Client: Which surface of the target does this nanobody cover?

Consultant: The target is a PadR N-terminal domain-containing transcription regulator from the Parcubacteria group. The binder covers a helical patch of aromatic and small residues, plus neighbouring strands rich in charged side chains.

Client: The target sequence is: MNNDHTPLTPAVFHILLALSSEERHGYDIMKQVAKDSNNSVTMGPGTLYGSIKRMIDSGLITEVGTKLGENNKERIYYRLTAKGRKQLGAEINRYSAVVKMVKKSAPQFS

The starting nanobody, numbered sequentially rather than by an antibody scheme, is: DVQLQESGGGLVQAGGSLRLSCAASGSILSLPIVGWWRQAPGKEREFVARIFLSETTDLADSVKGRFTISIDSAENTLALQMNRLKPEDTAVYYCFALDWDAYWGQGTQVTVSS

Predicted structure:
């Protein structure tokens, strides 16, 4: 019946992507999201932490804990779950399929 | 910088209640996460409760059903209502806020006697 997951929002997709390579704290996630999206996805702290809360509740990411160390700043770190990695992979495959279709049927957009 | 100041700590008997308050130097509603952590003697600081101001509240399992976190926007304060207190709730309680950086209050002592 429900054979496809709902597409990820740009914020959720890019947060998962930013966490795919390493654990990151919120500010680092924000920077990586902006970098990975060529600044098309940018987030203030409220938007970022709101997305993080919803993603934790959905089981996509988990809070690792706090770390001290950089310039006397304490930060909370996050990591992908197995579910989060699976959903990221599914979304990447979905985009790949769209790009293949465009190159074939609407090449003026490629 | 956000400055946070706790109040309302003290000595209370087991089964009793206590209400902590935290005043912030700037608008508490502008902070994406506000909450409470605690540290008992000889233990690491542990999470108690928080509010995601774009989302709902989050409480540690050990305090669910007993503690309630809330914001009084008119007074610009964060509150922690603690009911059915137990000796293991004895700790220094810290007000906490997080934007890109973490901010902590000075702490207020809560002591629960048996």

Consultant: The structures and binding effects are all computed, not measured, and may be mistaken. Each trial is compared with the working design, the best so far.

Client: Does R50H gain or lose affinity?

Consultant: It loses a great deal of predicted affinity. R50, in CDR2, forms a salt bridge with target E63, whereas the variant has no reliable binding pose. Histidine, shorter and mostly neutral, probably cannot sustain that pairing.

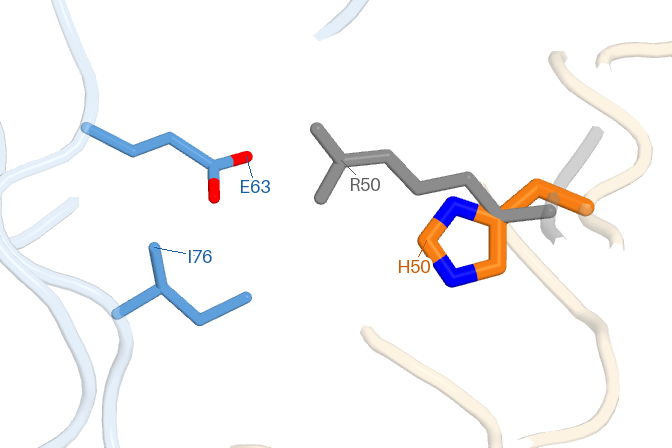
R50H near target E63 and I76, with the old side chain gray, the new one orange and target residues blue. These views use one predicted model apiece and draw its polar contacts as dashes; a bond that most other predictions lack is treated as absent in the text.

Client: Is the S54R variant a weaker or stronger partner?

Consultant: Neither, by prediction. Neither serine nor arginine holds a lasting contact from this CDR2 position, so the added charge apparently goes unused.

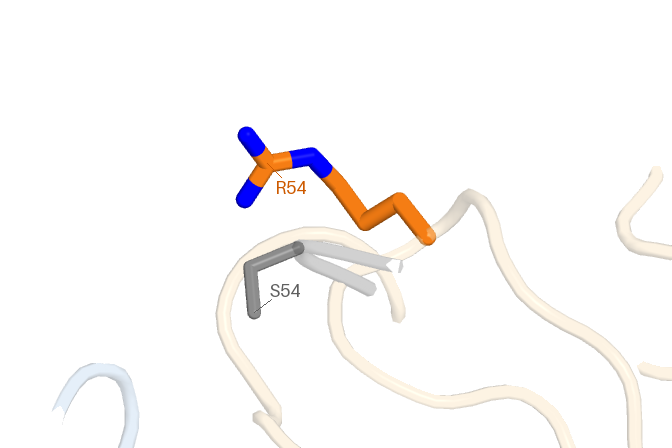
S54R, with the old binder laid onto the new pose and no target residue close enough to draw.

Client: What does D99P do to affinity?

Consultant: It sharply reduces predicted affinity. D99, in CDR3, rests against target P45, and its backbone hydrogen-bonds to target Y49. With proline, no convincing pose emerges, perhaps because its rigid ring distorts the loop.

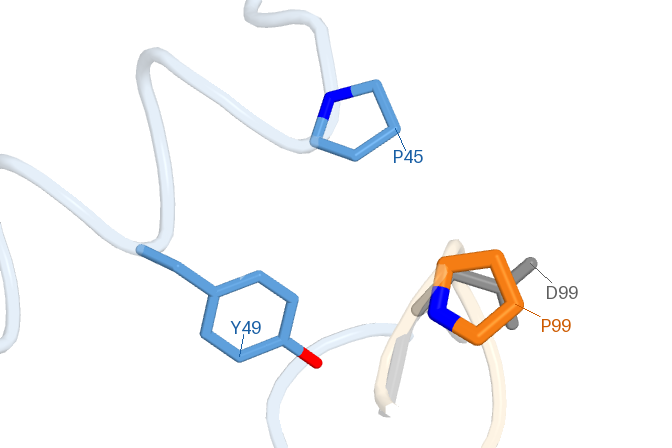
D99P near target P45 and Y49.

Client: Does S54N make the binder stick better?

Consultant: No, modelled binding stays roughly where it was. Asparagine, like serine, finds no stable partner on the target.

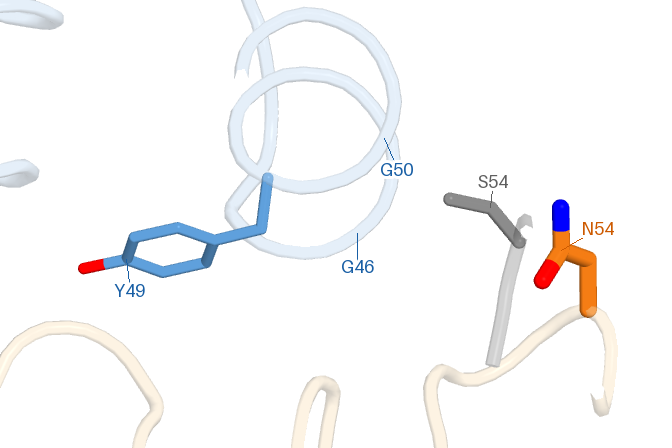
S54N near target G46, Y49 and G50.

Client: How would you sort F52P: stronger binder, weaker binder or no change?

Consultant: Weaker binder, as computed. Both residues touch target K53 from CDR2, but binder P32 loses target Y49, and binder D58 ends up near the similarly negative target D57. Proline may shift how the loops sit.

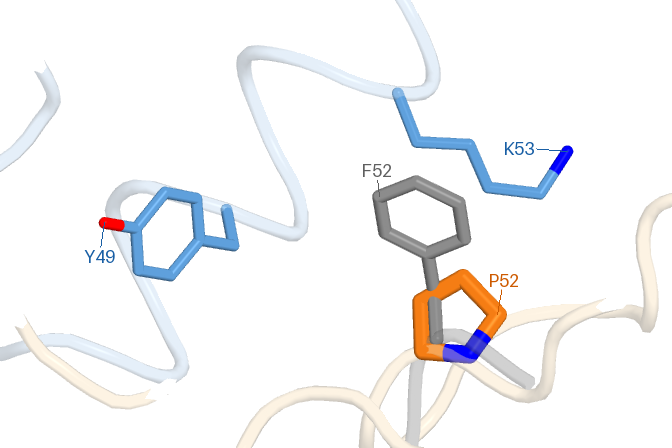
F52P near target Y49 and K53.

Client: Is affinity gained or lost with R50E?

Consultant: Much of the predicted affinity is lost, and no dependable pose remains. An acid replaces the arginine paired with target E63, plausibly turning attraction into repulsion.

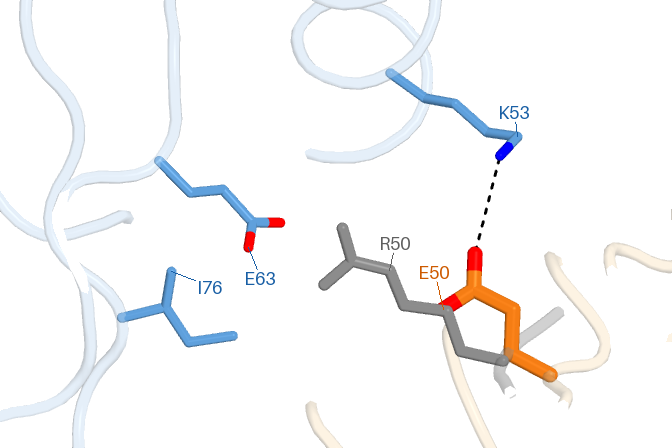
R50E near target K53, E63 and I76.

Client: Does F96T make a weaker or stronger partner?

Consultant: Weaker, the prediction suggests. F96, in CDR3, lies against target I76, while threonine keeps no regular contact. Binder W37 picks up target E63, G65 and I76, but binder P32 and A102 lose target Y49 and E74, respectively. A small polar residue seems a poor substitute for the hydrophobic ring.

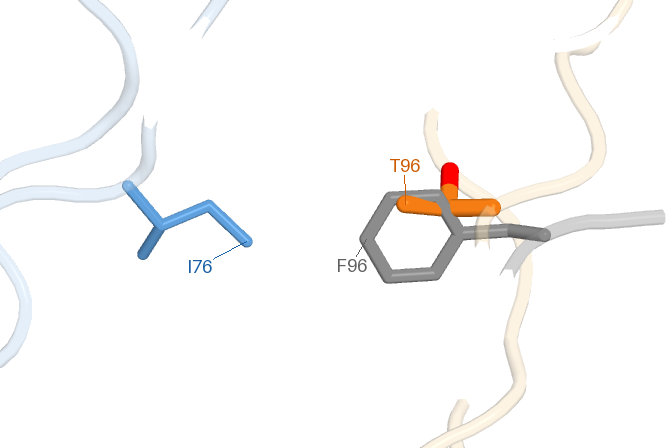
F96T near target I76.

Client: How does F52W affect affinity?

Consultant: It raises predicted affinity and enters the working design. Phenylalanine touches only target K53; tryptophan also reaches target Y49 and I52. Its broader ring probably buries more of the helix, outweighing the lost contact between binder A102 and target E74.

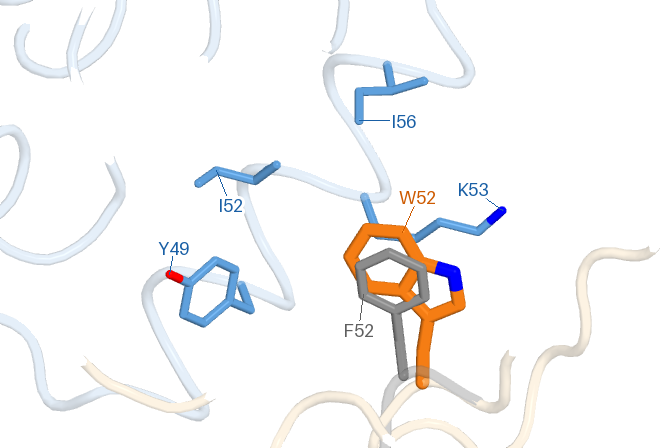
F52W near target Y49, I52, K53 and I56.

Client: Does L53N help the binder stick?

Consultant: Yes, modelled binding improves, so the working design becomes F52W+L53N. In CDR2, leucine only grazes target G46, whereas asparagine settles against it and hydrogen-bonds to its backbone. Glycine leaves its backbone accessible, which likely suits a small amide. Binder W37 also gains contact with target T66.

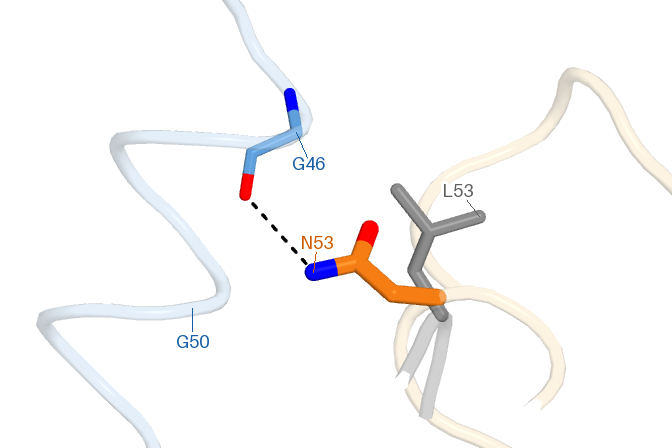
L53N near target G46 and G50.

Client: Where does A102S fall: stronger, weaker or unchanged?

Consultant: Essentially unchanged in predicted binding, so alanine stays. It skims target E74 from CDR3, while serine hydrogen-bonds to that residue's backbone. Binder W104 also bonds to that backbone and meets target T66. The new bonds may merely repay the cost of displacing water.

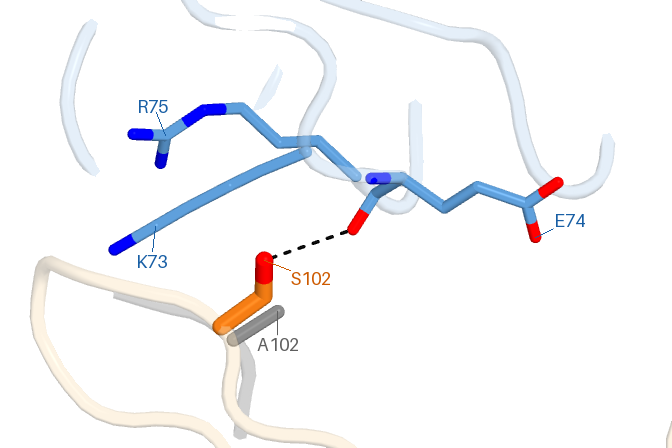
A102S near target K73, E74 and R75.

Client: Does D58E gain or lose affinity?

Consultant: Neither; predicted affinity is conserved, and aspartate stays. Its salt bridge from CDR2 to target K53 dwindles to a glancing contact with glutamate, and binder T56 loses that lysine too. New contacts from binder R45 to target L68 and binder W104 to target N72 may compensate.

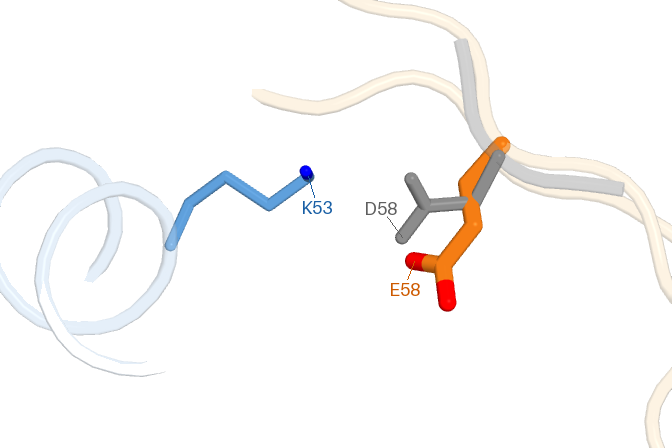
D58E near target K53.

Client: On the current working design, is R50H a weaker or stronger partner?

Consultant: Far weaker, by prediction. The salt bridge to target E63 disappears, and histidine forms no lasting contact in its place. Although binder W100 gains target Y49, the revised CDR2 apparently still depends on that charge pair.

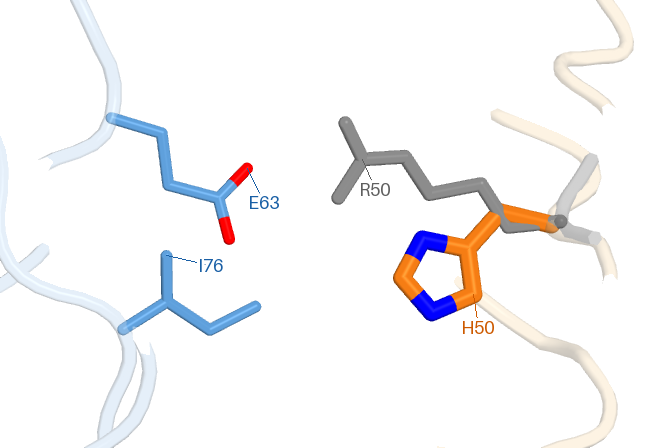
R50H near target E63 and I76.

Client: What happens to affinity with P32E?

Consultant: It is predicted to fall. P32, in CDR1, sits against target P45, G46 and Y49. Glutamate keeps P45 and Y49, but both it and binder N53 lose their packing against G46. A long, charged side chain probably fits this uncharged patch poorly.

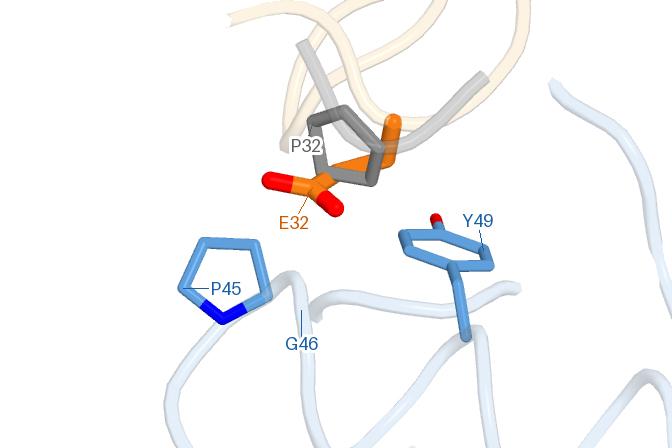
P32E near target P45, G46 and Y49.

Client: Does the binder stick better with I33T?

Consultant: No, computed binding is much worse. I33, in CDR1, presses against target Y49, which threonine scarcely reaches. Binder W104 gains target T66, but hydrophobic cover for the tyrosine appears to matter far more.

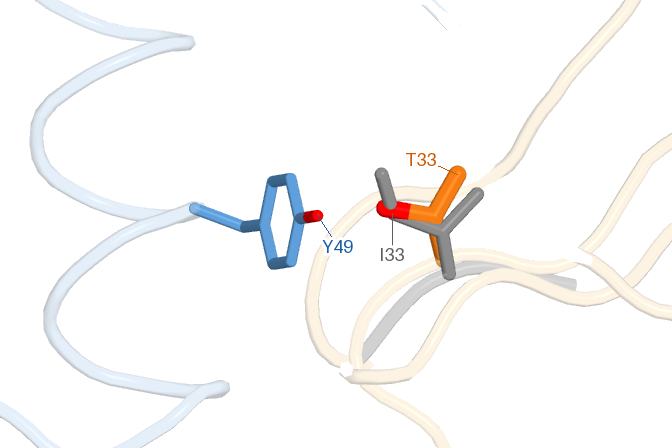
I33T near target Y49.

Client: Sort P32A: stronger, weaker or no change?

Consultant: No real change is predicted, so proline stays. Alanine retains target P45 and Y49 but not G46, while binder W37 and T56 lose target T66 and K53, respectively. This suggests glutamate's penalty comes from its size or charge rather than from removing proline.

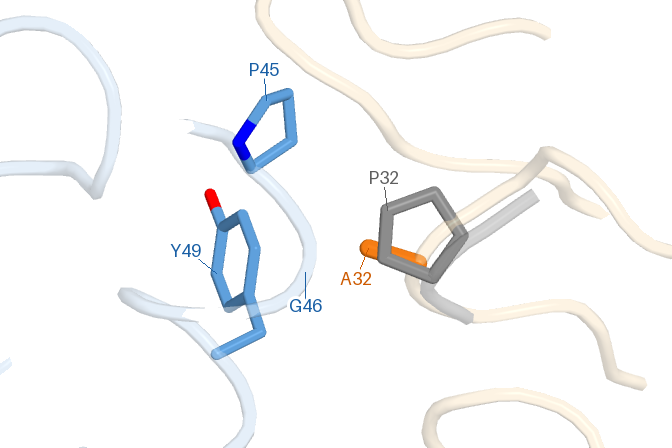
P32A near target P45, G46 and Y49.

Client: Does the D99N variant gain or lose affinity?

Consultant: It gains predicted affinity, and the replacement joins the working design. Asparagine only brushes target P45 and lacks aspartate's backbone bond to target Y49, so its own contacts do not explain the gain. Binder W100 gains packing against target Y49, and binder A102 and W104 gain hydrogen bonds to target E74. Meanwhile, W100 loses its backbone bond to target R75, and binder W37 loses target T66. Removing the charge may let CDR3 settle more favorably overall.

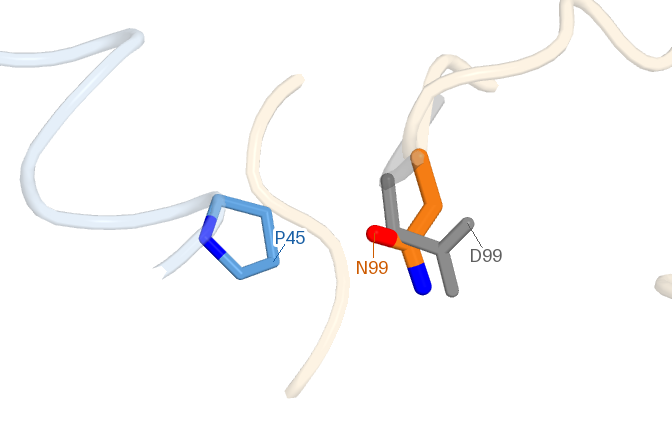
D99N near target P45.

Client: Is the Y103P variant a weaker or stronger partner?

Consultant: Much weaker, as modelled. Y103, in CDR3, has only marginal contact with target K73, and proline has none that persists. Binder W100 regains its bond to target R75, but binder D101 stops packing against target K73, and binder A102 loses its packing and backbone pairing with target E74. Proline probably bends this stretch away from the target strand.

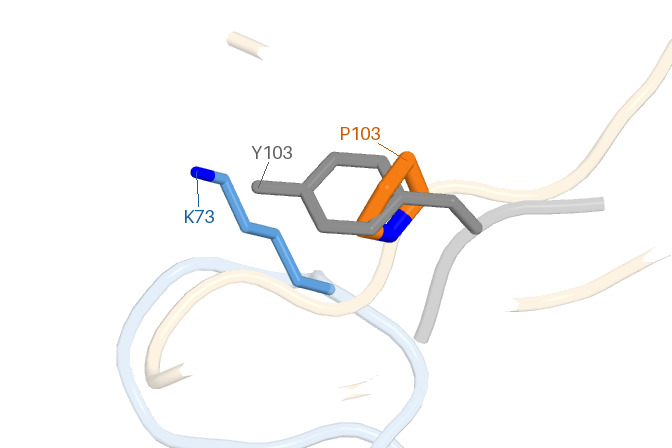
Y103P near target K73.

Client: Which design comes out best overall?

Consultant: F52W+L53N+D99N, which has a confidently modelled interface and is predicted to bind far better than the start.

Its sequence is: DVQLQESGGGLVQAGGSLRLSCAASGSILSLPIVGWWRQAPGKEREFVARIWNSETTDLADSVKGRFTISIDSAENTLALQMNRLKPEDTAVYYCFALNWDAYWGQGTQVTVSS

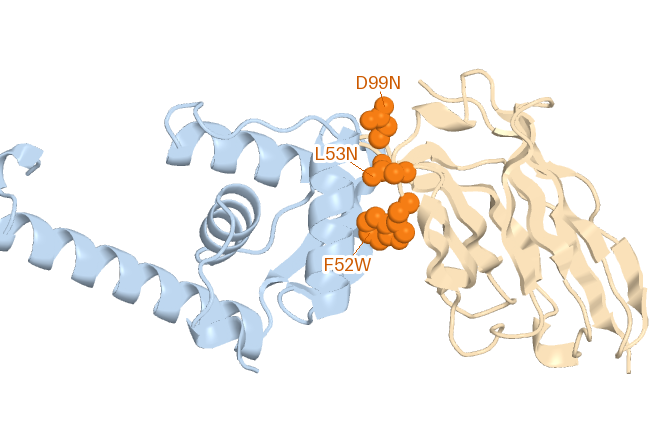
The final complex, with the target pale blue, the binder pale orange and the F52W+L53N+D99N side chains as orange spheres.

Client: What does this target want from a binder?

Consultant: On the helices, the predictions favor hydrophobic cover around target Y49 from binder I33, W52, L98 and W100, although L98 and W100 are never varied. They also favor a compact residue at binder position 32, asparagine at 53 for the backbone of target G46, and neutral asparagine over aspartate at 99.

On the strands, they favor binder R50 paired with target E63, binder F96 against target I76, and a CDR3 backbone free to pair with target E74.

They argue against proline at binder positions 52, 99 and 103, threonine at 33 and 96, glutamate at 32, and histidine or glutamate at 50.